A surface that mixes exposed hydrocarbon with charges of both signs poses a chemical problem: a binder must cover the greasy side chains without stripping water from charges it cannot pair. A nanobody faced such a site on a bacterial ABM domain-containing protein. All structures and outcomes here were computed, not measured at the bench.

Target sequence: MIYNNVLLTVKNTDDVDTVRELLAEQARLSREEPGCERFEVYHSQADRQQFMLVERWQTAVDLAQHKEAKAFTELYIPKVIPLVERVPHLSDMVWP

Starting nanobody: EVQLVESGGGLVQPGGSLRLSCAASGFELSGYFTAWYRQAPGKGRELVAGIFTSGSTIYADSVKGRFTISRDNAKNTLYLQMNSLRPEDTAVYYCAAIDFDNQQRRNYDHWGQGTLVTVSS

Predicted starting complex, target first:
């Protein structure tokens, strides 16, 4: 199981609603992909420019295939990435 | 210190060519998804082209067949060859290195400051 957590900060407040809609669609598409056990998007209540992605992939091969799938190549790379600052946290689970 | 420095921008006539370079220091490009994005006046930043760590490439539809992205790992440099330039290619071009594989310690994405390309008669 691969645990991938990503913090996203929207650069400009005018883009918050756009990023929210793009990430919702990205999550919807990603959940249909092979090996996607969890794909959730959280929007901070205290800082509306902050989003968190919580991802679980069954294998490293599944995560590698995700990077060539529709959600990543048509939404994330071309549309989300230029609007955000990204801090990835590939993680170990400390407690289930 | 960690930097991405773009060069090669300038003024060119429609139909002309330019080659952009992005030199990386303080880290190795080969461990990253490396890409060119551009931002035209009054518009959002958009993908132009990218190279995955696997060597696979991705291009925006608007530049396919005209632009070629390449990476020289020995020189730690990313390139964009731009042919058949059009006025709509006028933008500031940004180099980016993004650690999608989470293989690097202290995984920070890196962006350059940009280089201006103006395509005008």
């Amino acid at each position: 199981m691969i645990y991938n957590n990503v913090l996203l900060t929207v650069k400009n407040t005018d883009d918050v609603d756009t990023v929210r809609e793009l990430l919702a669609e990205q999550a919807r598409l990603s959940r249909e992909e092979p090996g996607c056990e969890r794909f959730e998007v959280y929007h901070s209540q205290a800082d509306r420019q902050q989003f968190m992605l919580v991802e679980r992939w069954q294998t490293a091969v599944d995560l590698a295939q995700h990077k060539e799938a529709k959600a990543f190549t048509e939404l994330y790379i071309p549309k989300v990435i230029p609007l955000v600052e990204r801090v990835p946290h590939l993680s170990d689970m400390v407690w289930p | 210190e960690v930097q991405l420095v773009e060069s090669g921008g300038g003024l060119v006539q429609p139909g002309g060519s330019l080659r952009l370079s992005c030199a990386a220091s303080g880290f190795e490009l080969s461990g990253y998804f490396t890409a060119w994005y551009r931002q035209a006046p009054g518009k959002g930043r958009e993908l132009v082209a990218g190279i995955f760590t696997s060597g696979s490439t991705i291009y925006a539809d608007s530049v396919k067949g005209r632009f070629t992205i390449s990476r020289d790992n020995a020189k730690n440099t990313l390139y964009l060859q731009m042919n058949s330039l059009r006025p709509e290619d006028t933008a500031v071009y940004y180099c980016a290195a993004i650690d999608f594989d989470n293989q690097q310690r202290r995984n920070y994405d890196h962006w350059g400051q940009g280089t201006l390309v103006t395509v005008s008669s």

The target's helices supplied Lys67, Glu68, Phe72, Thr73 and Ile81, a loop carried Ile77, and strand residues included Glu85, Arg86 and Pro88. Each variant was built from, and compared with, the best design so far, called the incumbent.

The predicted effect of T57L+I58L on affinity was beneficial. In the binder's CDR2 loop, Leu58 kept isoleucine's contact with target Thr73 and also reached Ile77, perhaps because leucine branches farther from the backbone. Position 57 made no stable contact before or after, but binder Ser54 and Ser56 gained hydrogen bonds to target Glu68. Both substitutions were carried forward.

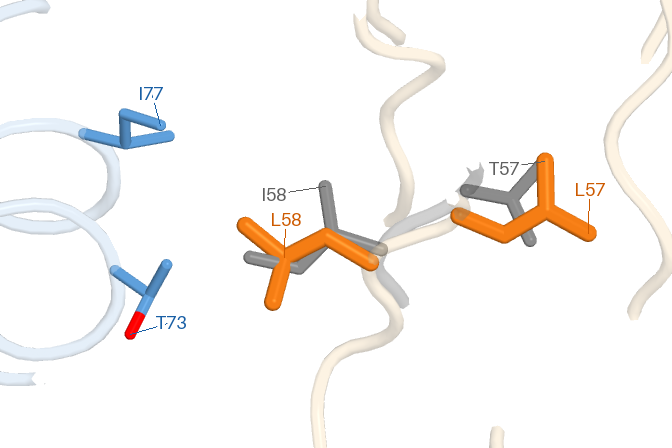
T57L+I58L beside target Thr73 and Ile77, with old side chains gray, new ones orange and target residues blue. Dashes in these pictures mark polar contacts in a single prediction; only those that persist from model to model count as bonds in the text.

The modelled interaction of S54K+F100S lost much of the incumbent's strength. Phe100, in CDR3, had nestled against target Lys67, Phe72, Tyr76, Ile77, Ile81 and Arg86, whereas the small, polar serine only grazed Lys67. In CDR2, Lys54 gave up serine's hydrogen bond to target Glu68 and formed no salt bridge in return.

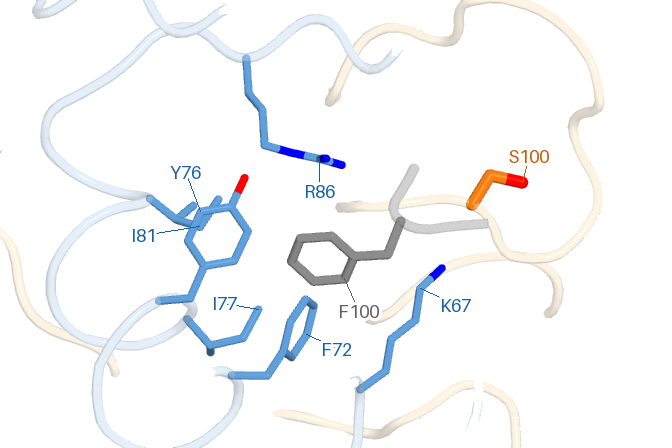
F100S with target Lys67, Phe72, Tyr76, Ile77, Ile81 and Arg86.

Consider F33Y+F52N, which hurt predicted binding. Tyr33 in CDR1 preserved the contact with target Ile77. Asn52 in CDR2 traded ring packing against target Glu68 and Ile77 for a hydrogen bond to Glu68, which may not have repaid the lost nonpolar cover.

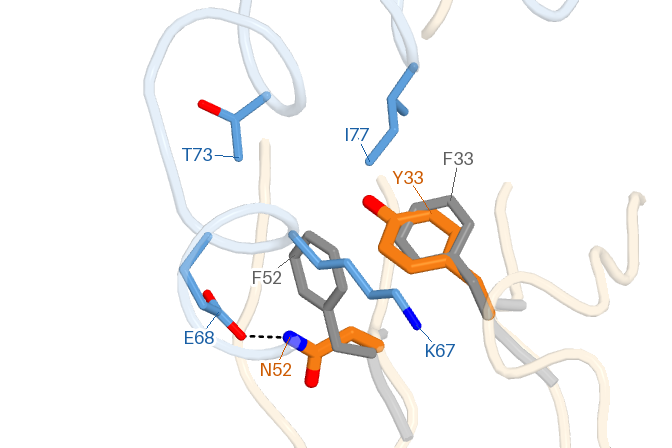
F33Y+F52N near target Glu68 and Ile77.

The takeaway for S56L+N102L was that computed binding deteriorated. Binder Leu56 still lay against target Glu68, and Leu102 in CDR3 against target Pro88 and Leu90. Leucine's side chain cannot form hydrogen bonds, however, and those to target Glu68 and Asn4 disappeared.

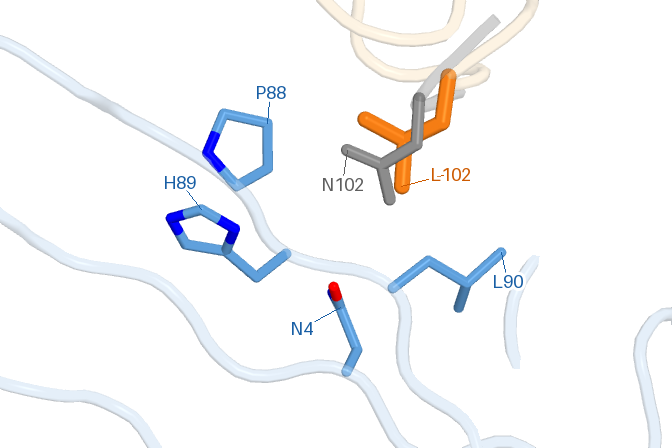
N102L with target Asn4, Pro88 and Leu90.

When S54R+D99N+N107S+D109P was tried, binding dropped, per the model. Binder Arg54 paired with target Glu68, Ser107 gained a hydrogen bond to target Glu85, and Asn99 kept the backbone bond to target Arg86. These gains were apparently outweighed, possibly by the loss of salt bridges from binder Asp109 and Asp101 to target Arg86 and Lys67, respectively.

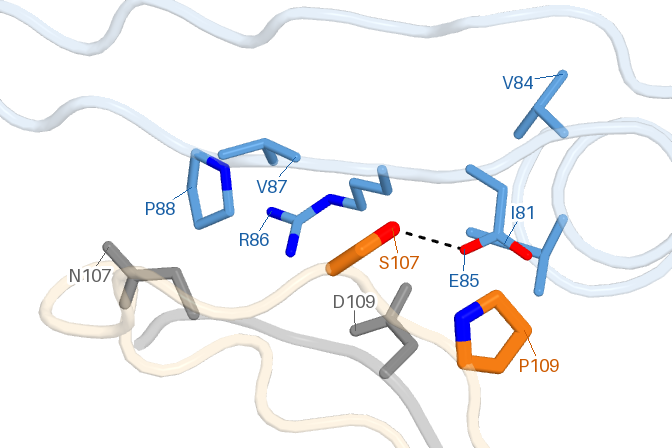
N107S+D109P near target Ile81, Glu85 and Arg86.

By the model's reckoning, I98H+F100Y+N102P+D109E was a far weaker binder than the incumbent. It added polarity to CDR3 where Ile98 and Phe100 had met target Ile81, and proline restricted the backbone. The complex could not be placed reliably, so its contacts offered no explanation.

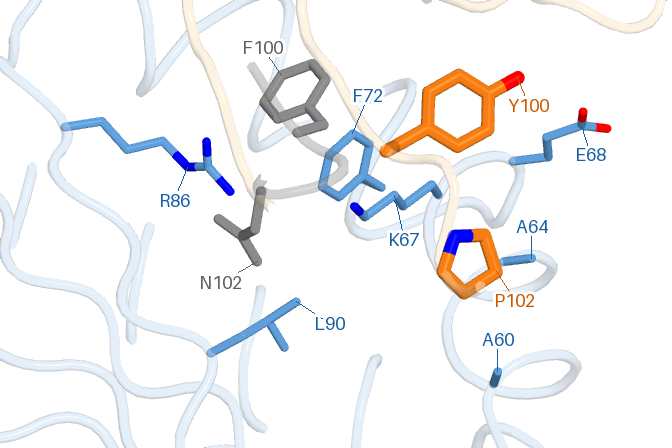
F100Y+N102P with target Lys67, Phe72, Arg86 and Leu90.

The expected effect of I98R+F100Y+N107I+D109S on affinity was severely detrimental. The variant put a charge at the binder's hydrophobic position 98 and removed the acid that had paired with target Arg86. Either might have been costly, but the binding geometry was too uncertain to tell.

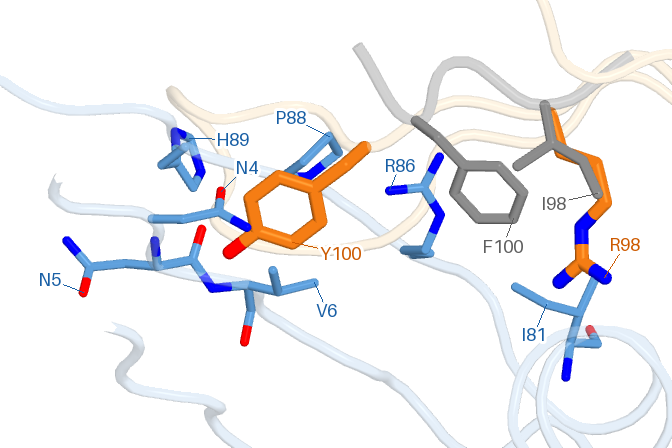
I98R+F100Y laid onto the earlier design's pose, near target Ile81, Arg86 and Pro88.

The interaction computed for F33L+L58M fell far below the incumbent's in strength. Binder Leu33 still touched target Ile77, and Met58 still met target Thr73 and Ile77. Binder Ser56 lost its hydrogen bond to target Glu68, but the contacts did little to explain so large a drop.

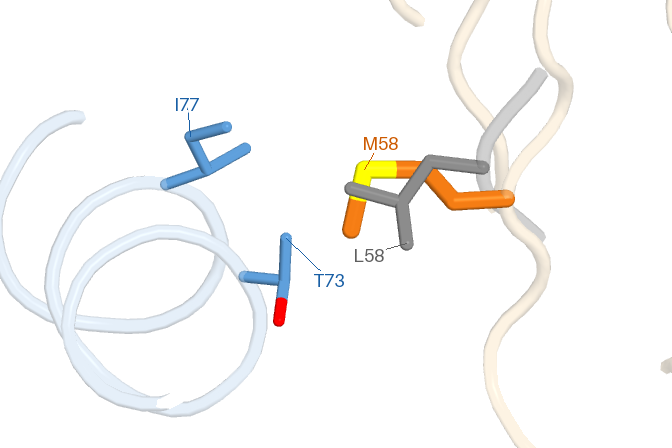
L58M beside target Thr73 and Ile77.

Next came F33K+I98E+F100Y+N107W, which badly hurt predicted binding. Charges replaced the binder side chains that had covered target Ile77 and Ile81. Burying a charge against hydrocarbon is generally expensive, though without a dependable model of the complex this remained an inference.

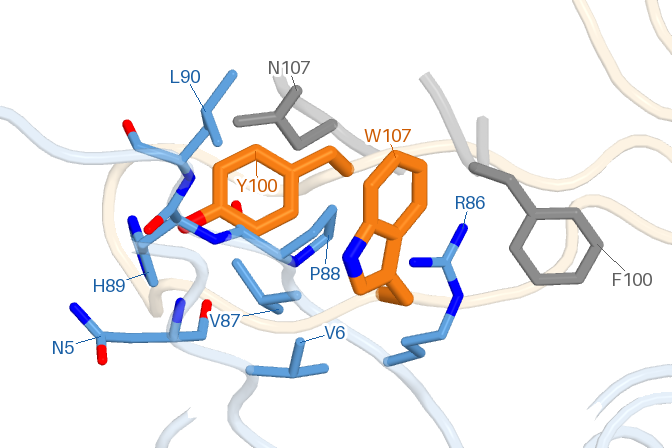
F100Y+N107W superposed on the earlier design's pose, near target Arg86, Val87 and Pro88.

For F33I+N102G, the upshot was that modelled binding deteriorated sharply. Binder residue 33 switched from target Ile77 to Phe72. Lacking a side chain, binder Gly102 lost asparagine's hydrogen bond to target Asn4 and its contact with Leu90, and merely brushed Pro88.

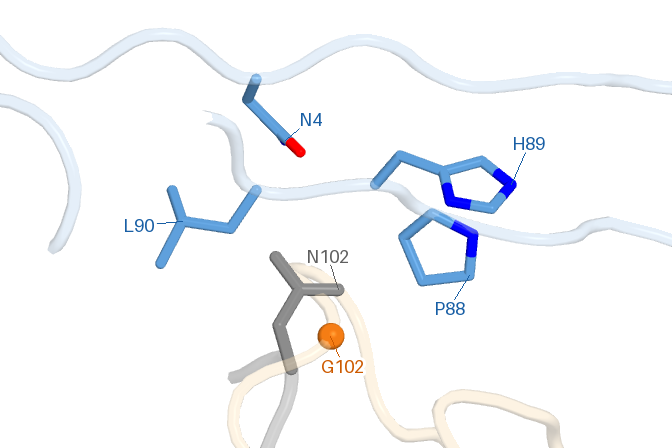
N102G with target Asn4, Pro88 and Leu90.

With F100Q+N102F, binding dropped steeply, per the model. Binder Gln100 held the backbone hydrogen bond to target Lys67 but none of the ring's packing. The new Phe102 leaned on target Leu63, Lys67 and Pro88, yet a ring at this other point in CDR3 apparently could not compensate.

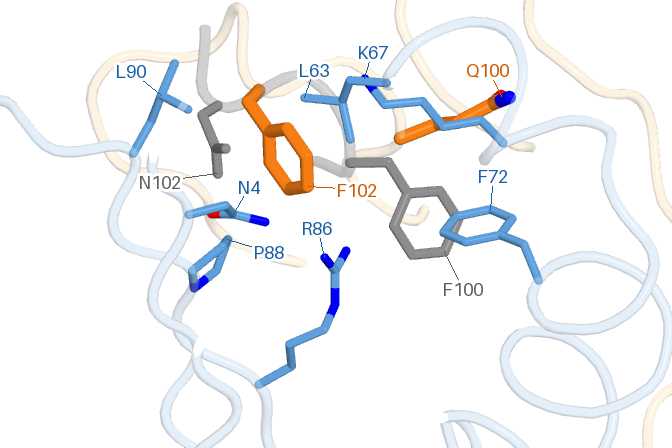
F100Q+N102F among target Leu63, Lys67, Phe72 and Pro88.

The model judged L58R+I98Y+F100Y+N102Q a much weaker binder than the incumbent. The nanobody shifted, with its Tyr98 taking up target Phe72, Ile77 and Ile81 while Tyr100 retained only target Lys67 and Phe72. Binder Arg58 exchanged nonpolar contact for hydrogen bonds, and Gln102 scarcely reached target Pro88. The added bulk may have forced the rearrangement.

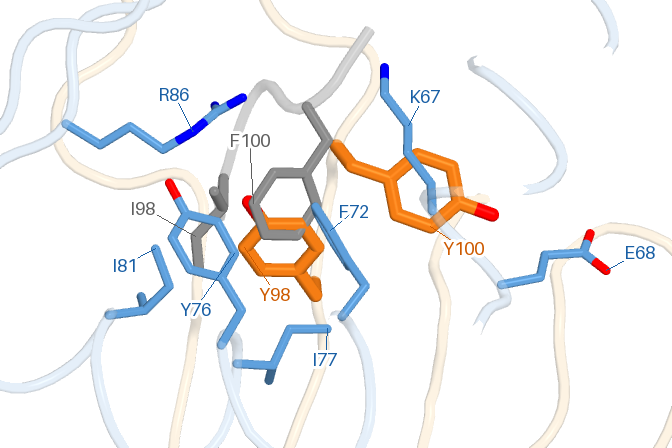
I98Y+F100Y with target Lys67, Phe72, Ile77 and Ile81.

The effect of F52N+S56R+L58D+D99R on predicted affinity was strongly detrimental. The substituted CDR2 positions let go of target Glu68, Thr73 and Ile77, suggesting that this polar set suited the patch poorly. Binder Arg99 retained the bond to target Arg86, which ran through the backbone.

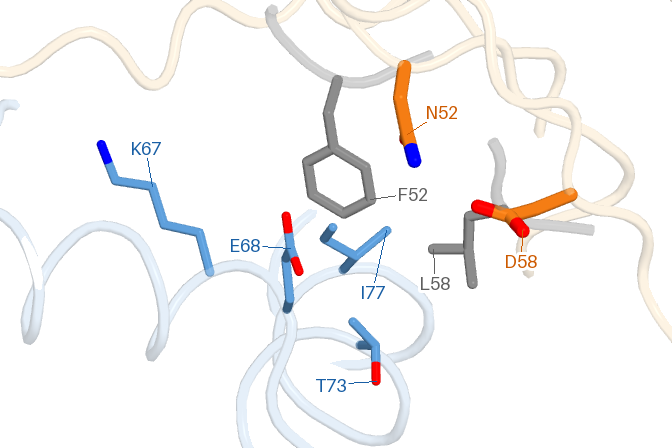
F52N+L58D near target Glu68, Thr73 and Ile77.

The modelled interaction of L58Y+N102V lost a great deal of strength. Binder Tyr58, perhaps too bulky for leucine's place, only skimmed target Thr73 and Pro78, and the CDR2 hydrogen bonds to target Glu68 vanished. Binder Val102 kept target Pro88 but lost Asn4 and Leu90.

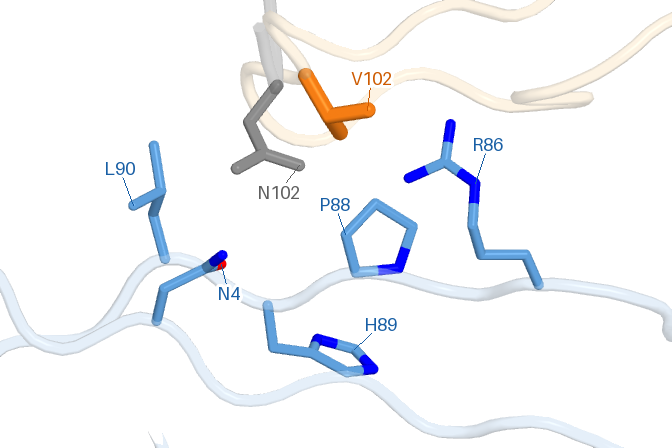
N102V with target Asn4, Pro88 and Leu90.

Take F52R+L58F+I98V+D109I, which greatly hurt computed binding. It altered binder residues that had covered target Ile77 and Ile81, and removed the charge opposite target Arg86. No trustworthy arrangement emerged, leaving the cause unresolved.

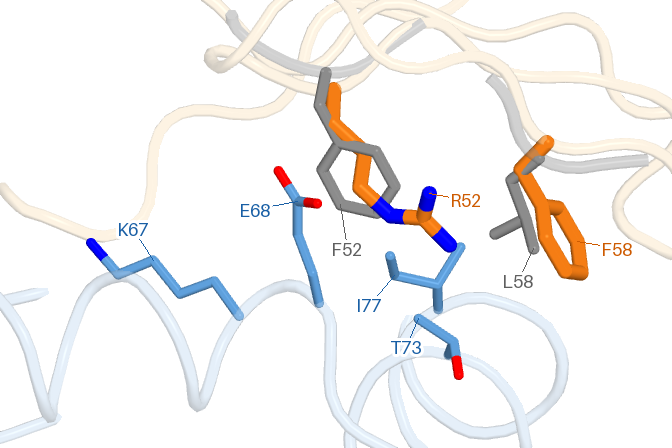
F52R+L58F laid onto the earlier design's pose, beside target Glu68, Thr73 and Ile77.

The takeaway for S54T+I98L+R106G+D109Y was that predicted binding improved. Binder Thr54 kept a hydrogen bond to target Glu68, Leu98 stayed against target Ile81, and position 106 remained without lasting contact. Binder Tyr109 exchanged the salt bridge with target Arg86 for packing and a hydrogen bond at Glu85, a pairing suited to a ring bearing a hydroxyl. That was the clearest contact change, but its contribution was not isolated. All four substitutions passed into the new incumbent.

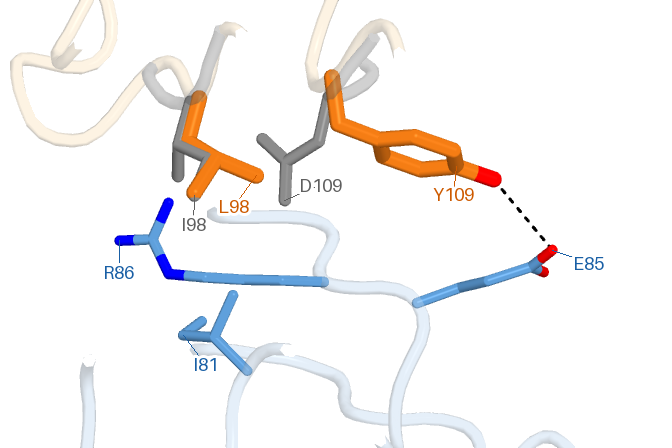
I98L+D109Y with target Ile81, Glu85 and Arg86.

When L58N+F100V+Y108D+Y109H was tried, modelled binding fell sharply. The variant shrank or made more polar several of the binder's packing residues, including Tyr108, which had rested on target Val87 and Pro88. Its placement was too doubtful for new contacts to be read.

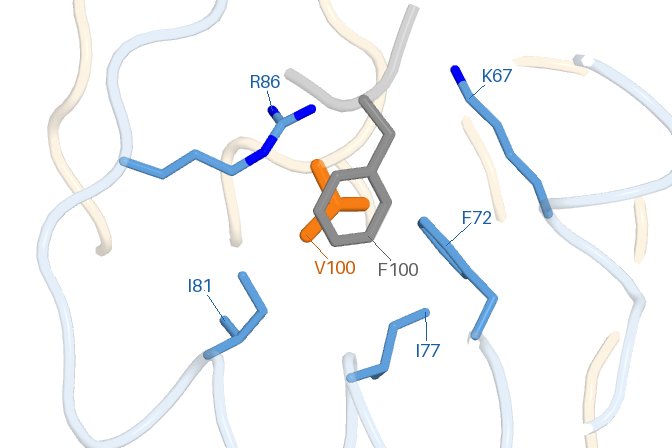
F100V with target Lys67, Phe72, Ile77, Ile81 and Arg86.

By the model's estimate, S56T+L98I+F100L+D101E bound far more weakly than the incumbent. Binder Ile98 and Glu101 preserved the contact with target Ile81 and the salt bridge to Lys67, respectively, but Thr56 lost the hydrogen bond to target Glu68. Binder Leu100 met target Phe72 without reaching Ile77, Ile81 or Arg86, suggesting that hydrophobicity alone could not replace the ring's shape.

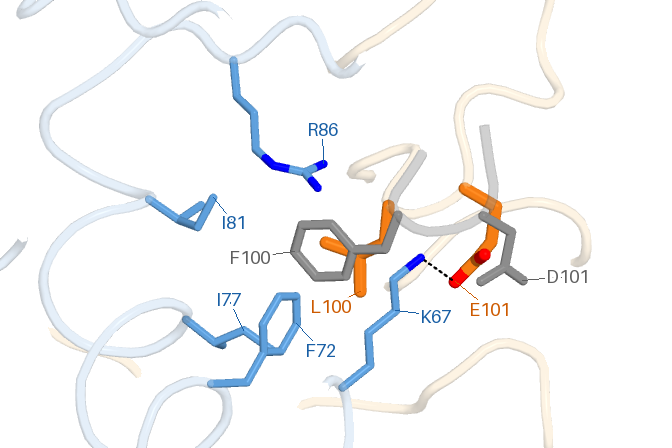
F100L+D101E with target Lys67, Phe72, Ile77, Ile81 and Arg86.

The computed effect of F52I+S56K+L58M+N102E on affinity was highly detrimental. Binder Lys56 and Glu102 formed salt bridges with target Glu74 and Lys67, respectively, but the nanobody moved and its residues 52 and 58 left target Ile77. New charge pairs seemed a poor trade for the earlier fit.

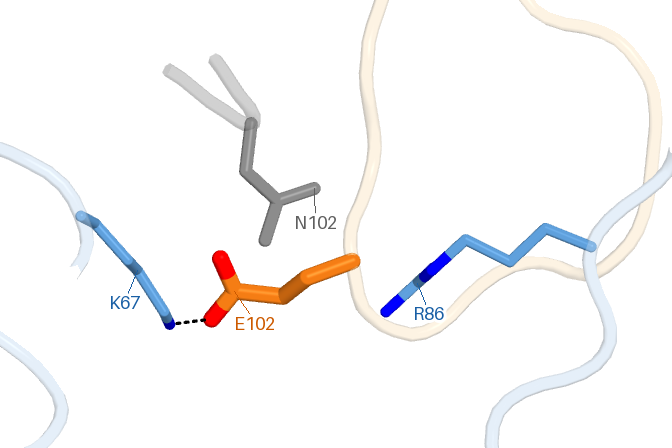
N102E with target Lys67 and Arg86, the old binder laid onto the new pose.

The best design overall carried S54T+T57L+I58L+I98L+R106G+D109Y. It was predicted to bind far better than the starting nanobody, although its interface was modelled with only moderate confidence.

Final nanobody: EVQLVESGGGLVQPGGSLRLSCAASGFELSGYFTAWYRQAPGKGRELVAGIFTTGSLLYADSVKGRFTISRDNAKNTLYLQMNSLRPEDTAVYYCAALDFDNQQRGNYYHWGQGTLVTVSS

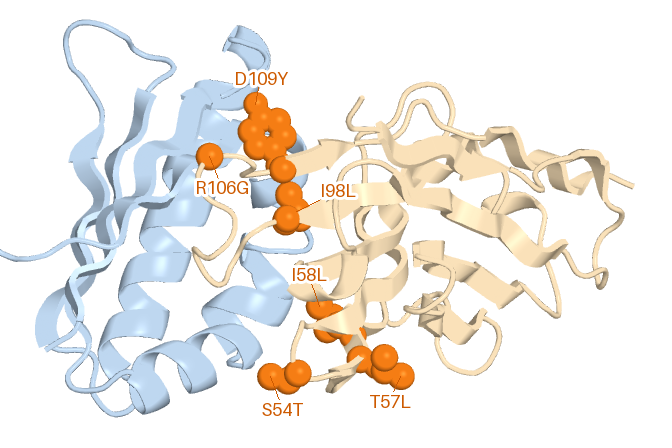
The whole final complex, with the target pale blue, the binder pale orange and side chains that differ from the start as orange spheres.

For this target, the predictions favored close nonpolar cover of Phe72, Ile77 and Ile81. The binder supplied it with phenylalanine at 100, supported by phenylalanines at 33 and 52, leucines at 58 and 98, and framework Leu47. Around that core, they favored small hydroxyl side chains at binder positions 54 and 56 for target Glu68, an acid at 101 for target Lys67, and asparagine at 102 beside target Pro88 and Leu90. Binder tyrosines at 108 and 109 lined the target's strand from Glu85 to Pro88.

The predictions disfavored every variant that replaced binder Phe100, even with tyrosine or leucine, and likewise those that replaced Phe33, Phe52, Ser56, Leu58 or Asn102. Charges at the binder's hydrophobic positions fared poorly, and new salt bridges did not rescue lost packing. Because substitutions always came in groups, these preferences described a pattern across variants rather than the proven worth of any single residue.